Scientist: The starting design is a 64-residue minibinder with this sequence: ELSFYYRQTLKELFKELEKLKNGEDPYGGPEESDEELKRMIKEKTETYEKMLETLLKEIEEEEQ

Its target is TssJ, a type VI secretion system lipoprotein from Methylobacterium: MVPNPSMSADAPEPGGIASSRRTLLLAGLSLLSGCATLLPPKETKLVVRVGTASDVNPSPTGVPSPLLVRVYTLRADTKFLQSDAQSLYDNDAAVLGTDLLSKHEFLLPPSSKDGFTATASADATVIAVVAGFRQLDIARWRAVAPIKFADINTATIAASGVAVTLAVQTEPKAWPL

Predicted complex (target, then binder):
């Protein structure tokens, strides 16, 4: 009725060999899992520059005006390209749904520059811009461009008159493979 | 009443002014000094306040 502590110490609660084998297998699996954590995660980098010309966003009487610019990163551009400017400005989360990964906004007077840098979601495939021109019916109020996973993506957004443009240049990160 | 442009631009203007009033970093990031952050907030606030004044005058004149 009294358990013998000596037997427990030597016994394989062992079943010492069986326990040792299981422990070694689990330790081995842990080591293999550890190898994955030695590789740093790949990051998609975004460098965005936004600029407005002196003639940007004229009123119907020709007076240049401040421009509201939104920059999205998206999983895909389909919902964005199917949307009008009003629905994007009023309800972008509902309209874009799970495609919407990030949003940055700029309210820019004529002749101004702004920008940001960020790490983009790994799921991001597209950068998109929408601009709130006063004369939306004649404006080129949106643009899209692909971005490349795990690269440095430099996006240049320019607005002049009634048009916004977007250009993206990509560079591989200096990364030993 | 208010066109889409005025409605959206004023909405964003008021939102940004409220953030600046609460001392929020307009560019994000803890890397600026407190003095640099104060200067940036002041500068941005003045720019937006002038923009607001101009837009409100435009709206008034267009409603005349």
């Amino acid at each position: 009725m009294v358990p013998n502590p000596s037997m427990s110490a030597d016994a394989p609660e062992p079943g010492g060999i069986a326990s040792s084998r299981r422990t070694l297998l689990l330790a081995g699996l842990s080591l293999l899992s550890g190898c994955a954590t030695l590789l740093p995660p790949k990051e998609t980098k975004l460098v965005v520059r936004v600029g407005t010309a002196s003639d940007v966003n004229p009123s119907p009487t020709g007076v240049p005006s401040p421009l509201l610019v939104r920059v999205y990163t998206l999983r895909a551009d389909t919902k964005f390209l199917q949307s009008d400017a009003q629905s994007l400005y009023d309800n972008d989360a509902a309209v874009l749904g799970t495609d919407l990964l990030s949003k940055h906004e700029f309210l820019l007077p004529p002749s101004s520059k702004d920008g940001f840098t960020a790490t983009a979601s790994a799921d991001a495939t597209v950068i998109a811009v929408v601009a709130g021109f006063r004369q939306l019916d004649i404006a080129r109020w949106r643009a899209v461009a692909p971005i490349k996973f795990a690269d440095i993506n430099t996006a240049t957004i320019a607005a002049s008159g009634v048009a916004v443009t977007l250009a993206v240049q990509t560079e591989p990160k200096a990364w030993p493979l | 009443e208010l066109s889409f442009y005025y409605r959206q631009t004023l909405k964003e203007l008021f939102k940004e002014l409220e953030k600046l009033k609460n001392g929020e970093d307009p560019y994000g990031g803890p890397e600026e000094s407190d003095e640099e952050l104060k200067r940036m907030i002041k500068e941005k606030t003045e720019t937006y306040e002038k923009m607001l004044e101009t837009l409100l005058k435009e709206i008034e004149e267009e409603e005349q």

How do the two sit together?

Colleague: Every structure and effect on binding here is a model's prediction, presumably a reasonable guess but not a measurement. The binder's first helix runs from a helical patch of the target, around Y89 and D90, to a strand carrying E105 and L107. Its second helix reaches the target's L107, D114 and loop residues P66, P109 and R134. Y27, in the binder's connecting loop, also rests against D114.

Scientist: The first round pairs F4Y in the first helix with Y48D in the second. What happens?

Colleague: A large predicted loss. F4 originally lies against the target's Q86, Y89 and L136, and Y48 against L107, but the variant cannot be placed reliably. Both substitutions add polarity beside a leucine, and either could be responsible.

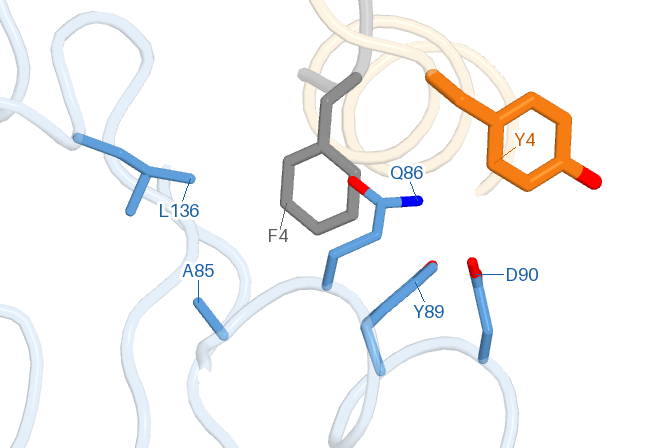
F4Y near target Q86, Y89 and L136, with the old side chain gray, the new one orange and target residues blue. Throughout, dashed lines are the polar contacts of just the one model drawn; the text counts only contacts that most of the models share.

Scientist: And Y48H alone?

Colleague: It ranks higher and becomes the working design. Histidine only grazes the target's L107, and the binder's Y5 loses its side contact with P66, but Y27 gains a hydrogen bond to the L107 backbone. Perhaps the smaller ring lets the binder's loop settle against that strand.

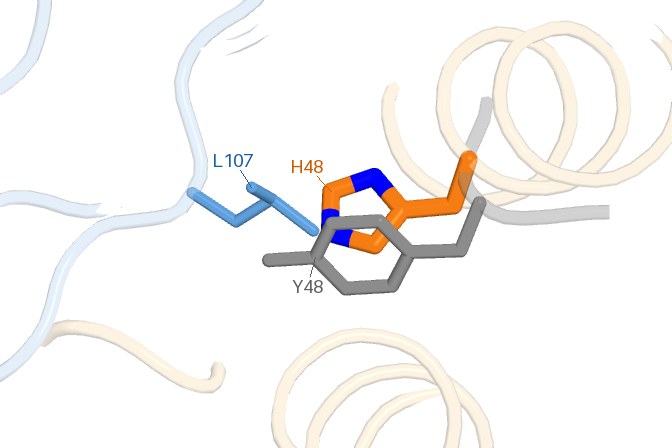
Y48H beside target L107.

Scientist: What about H48L with M51L, both in the second helix?

Colleague: That is a much poorer predicted binder. M51 spans the target's P66, L107 and P109, whereas leucine just brushes P66, and L48 makes no lasting contact. Y27's new hydrogen bond disappears, as do links from the binder's Y6 and E62 to the target's R134. Methionine's flexible reach may matter, though the two substitutions can't be separated.

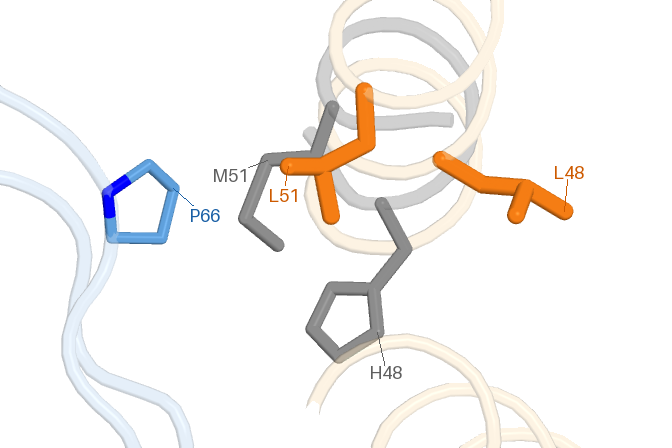
M51L and H48L with target P66, the old binder overlaid on the new pose.

Scientist: What does Y27F do in the loop?

Colleague: It is expected to reduce affinity. Tyrosine lies against the target's E105, F106 and D114 while bonding to the L107 backbone. Phenylalanine keeps only a faint touch on D114, and the binder's T9 loses its contact with L107. The hydroxyl apparently holds the whole ring in place.

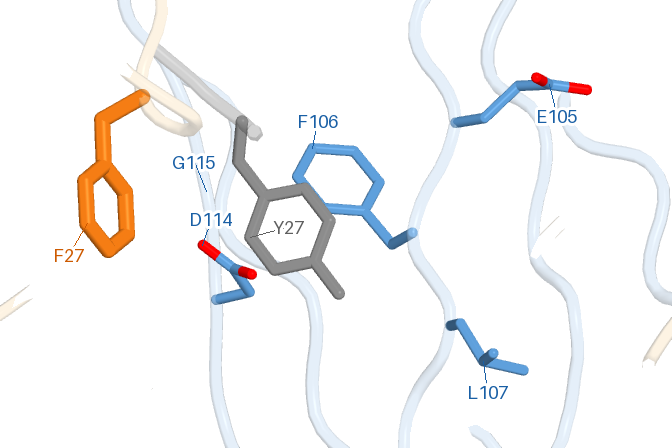
Y27F with target E105, F106, L107 and D114.

Scientist: How does Y5M fare in the first helix?

Colleague: It ranks far lower. Tyrosine hydrogen-bonds to the target's P66 backbone and leans on R134. Methionine instead nestles among L68, Y89, G132, F133 and L136. The binder's F4 trades L136 for D90, Y6 loses its bond to R134, and T9 leaves L107. The new greasy contacts seem not to replace a polar anchor that positions the helix.

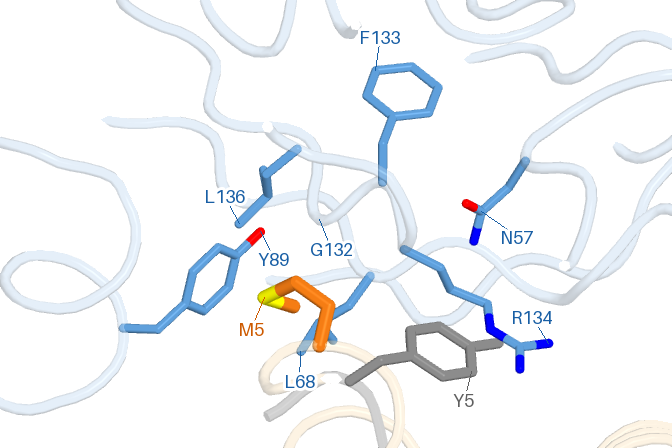
Y5M among target L68, Y89, G132, F133, R134 and L136.

Scientist: Suppose F4I comes with Y5R?

Colleague: The pair is much less likely to bind, by the model, which finds no trustworthy arrangement. It removes both F4's ring from the target's Y89 patch and the tyrosine that bonds to P66. Arginine might also repel the target's R134, but the contributions are unresolved.

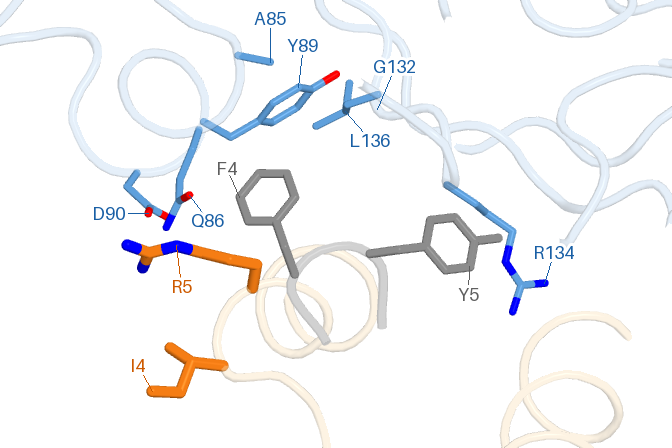
F4I and Y5R overlaid on the earlier pose, with target Q86, Y89, R134 and L136.

Scientist: And L13K, further along that helix?

Colleague: Predicted affinity falls sharply. L13 makes a hydrophobic contact with the target's L107, and with lysine the binding position becomes uncertain. Burying a charge against leucine is probably too costly.

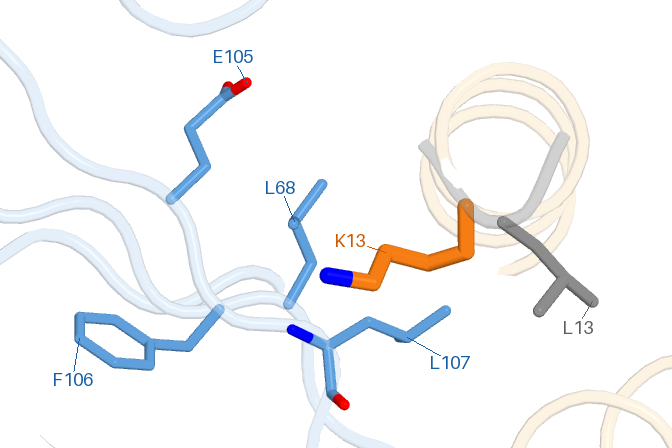
L13K overlaid on the earlier pose, near target E105, F106 and L107.

Scientist: What comes of Y5R with E12D?

Colleague: A large predicted loss, with no dependable placement to inspect. The binder's E12 lies against the target's L68 and E105, and aspartate shortens its reach while keeping a negative charge that could repel E105. Y5's bonding hydroxyl goes too. That loss is a plausible cause, given Y5M, but arginine is never tried alone.

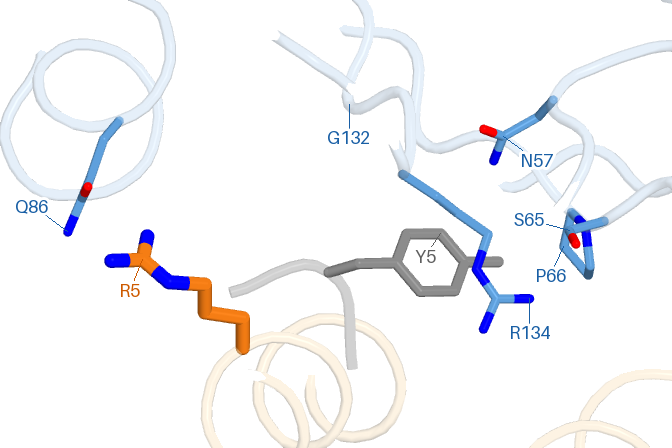
Y5R overlaid on the earlier pose, with target S65, P66 and R134.

Scientist: Next is T54A, in the second helix.

Colleague: It is a better predicted binder and is carried forward. Neither residue has a stable contact with the target, and the binder's K15 actually loses its salt bridge to E105, so contacts don't explain the gain. Alanine favors helices more than threonine does, which might help.

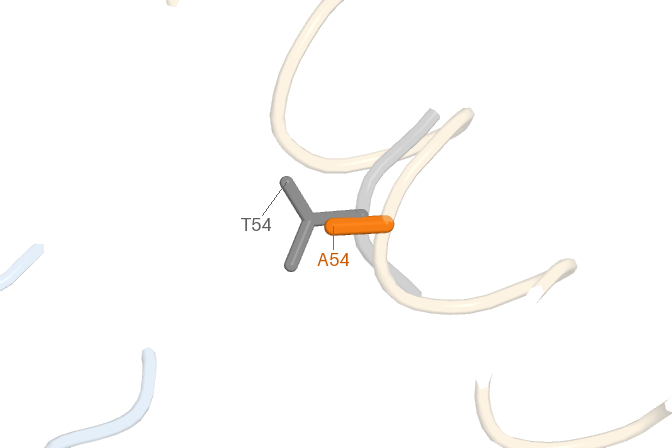
T54A, with no target residue close enough to draw.

Scientist: What does E12Q change?

Colleague: The ranking is essentially unchanged, so the working design keeps E12. Glutamine touches the target's L68 and E105 as glutamate does, removes the opposing negative charges, and restores K15's salt bridge. That tidier electrostatic picture brings no predicted benefit by itself.

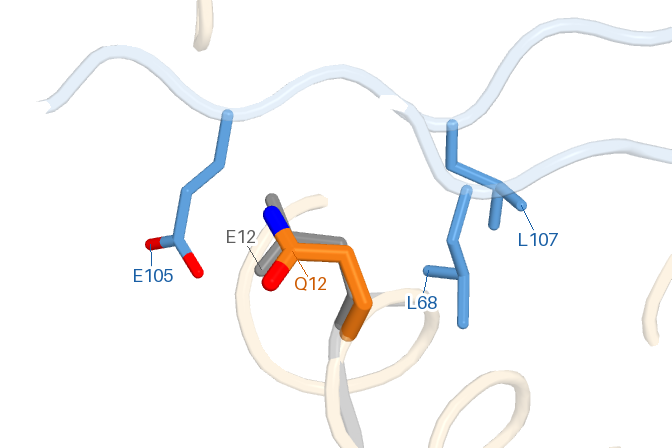
E12Q beside target L68, E105 and L107.

Scientist: And two alanines together, L13A and E58A?

Colleague: The variant ranks lower. A13 scarcely reaches the target's L107, and A58, in the second helix, cannot form glutamate's salt bridge to R134. The binder regains Y5's contact with P66 and K15's bridge to E105, but these apparently don't compensate. Either truncation could account for the drop.

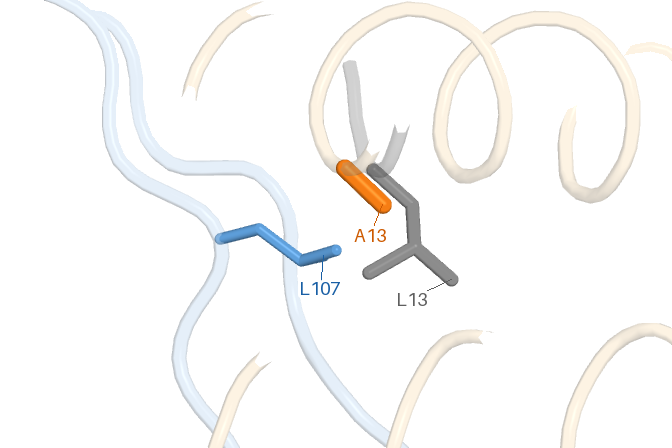
L13A beside target L107.

Scientist: How about Q8I combined with E12Q?

Colleague: That is expected to enhance affinity, and both substitutions enter the working design. Q8 touches the target's Y89 and hydrogen-bonds to D90. Isoleucine gives up that bond but contacts both Y89 and L68. Q12 keeps its contacts, and K15's bridge returns. Since E12Q alone is neutral, the gain points to isoleucine filling a hydrophobic spot, at least with Q12 alongside.

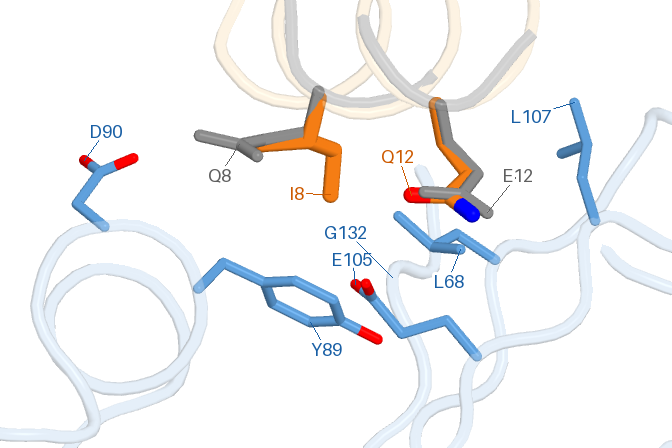
Q8I and E12Q with target L68, Y89, D90 and E105.

Scientist: What if that glutamine then changes, with Q12M?

Colleague: By the model, it is less likely to bind. Methionine still meets the target's L68 and E105, but the binder's E16 loses a hydrogen bond to the L107 backbone, and Y27 parts from E105. A polar side chain of glutamine's length may better support those neighbors.

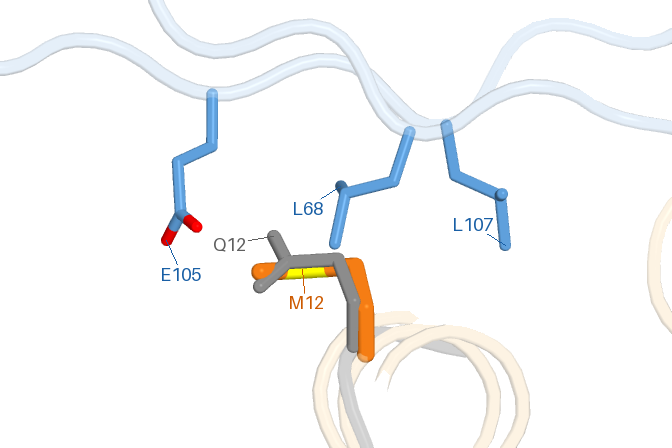
Q12M near target L68, E105 and L107.

Scientist: And E62D, near the binder's C-terminus?

Colleague: It ranks about level and isn't kept. E62's initial bridge to the target's R134 is already absent in the working design, and aspartate forms none either, so shortening it appears to cost little.

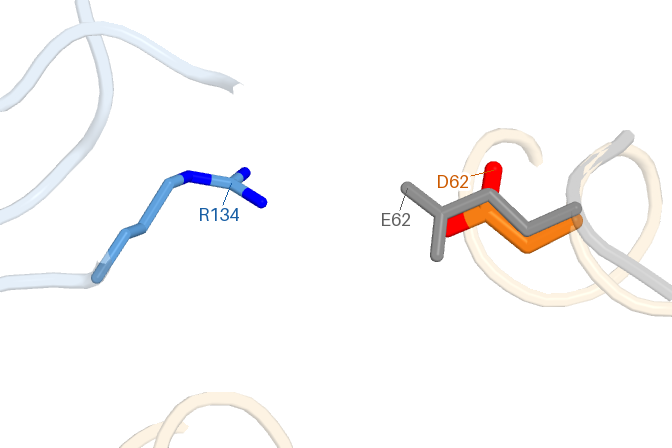
E62D with target R134.

Scientist: What about L37R, in the second helix?

Colleague: There is no appreciable predicted change, and leucine stays. Neither side chain engages the target consistently, which probably explains why a new charge is tolerated here but not at the binder's position 13.

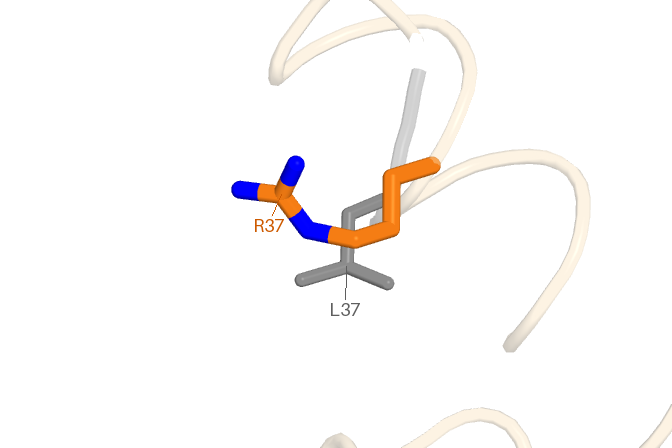
L37R, with no target residue within drawing range.

Scientist: How do Y5E and H48F do together?

Colleague: They make a far poorer predicted binder. E5 still touches the target's R134 but loses the P66 hydrogen bond. F48 gains firmer contact with L107 and reaches P109. Meanwhile the binder's Q12 shifts from E105 to L107, and T9 and E16 both lose hold of L107. Losing Y5 is a likely culprit, but phenylalanine isn't cleared.

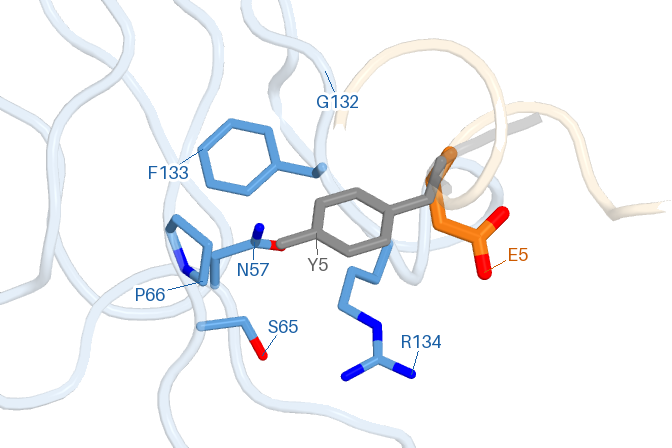
Y5E among target S65, P66, G132 and R134.

Scientist: And the charge reversal E58K?

Colleague: A predicted loss. The binder's E58 forms a salt bridge with the target's R134, while lysine makes no persistent contact and may be repelled. E62 picks up a bridge to R134, seemingly without making up the difference.

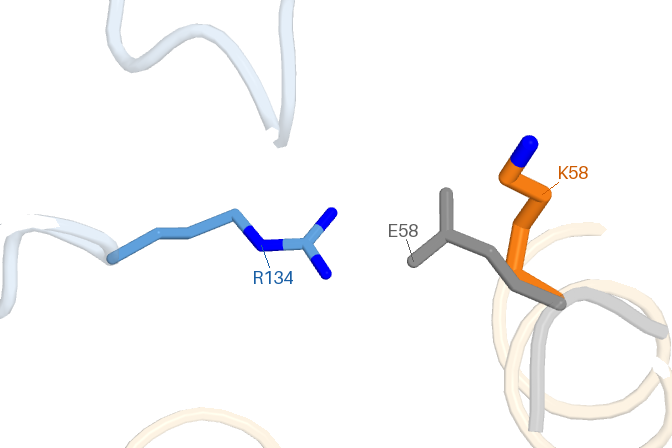
E58K near target R134.

Scientist: Which design comes out on top?

Colleague: The one carrying Q8I, E12Q, Y48H and T54A. It ranks far higher than the start, with a confidently predicted interface: ELSFYYRITLKQLFKELEKLKNGEDPYGGPEESDEELKRMIKEKTETHEKMLEALLKEIEEEEQ

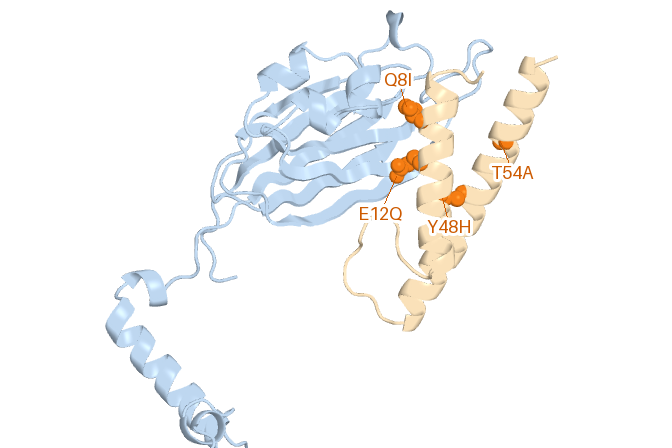
The whole final complex, target pale blue and binder pale orange, with side chains that differ from the start as orange spheres.

Scientist: So what does this target want from a binder?

Colleague: The predictions favor hydrophobic contacts held in place by hydrogen bonds to the target's backbone. Two binder tyrosines supply such bonds, Y5 to P66 and Y27 to L107, and E16 adds another to L107. Position 8 favors isoleucine against the target's L68 and Y89, and position 13 leucine against L107. The binder's F4, by Y89 and L136, and M51, across P66, L107 and P109, look worth keeping, though neither is changed alone.

Around that core, the model favors an acid at binder position 58 facing the target's R134, and glutamine over methionine at 12. The binder's R7, K15 and K44 pair with the target's D90, E105 and D114, though none is varied. Histidine at 48 and alanine at 54 are preferred despite little or no direct contact, while 37 and 62 tolerate the substitutions tried.

The predictions argue against replacing either anchoring tyrosine, burying a charge at position 13, or putting a positive charge at 58. They also caution against adding hydrophobic contact at the expense of those backbone hydrogen bonds.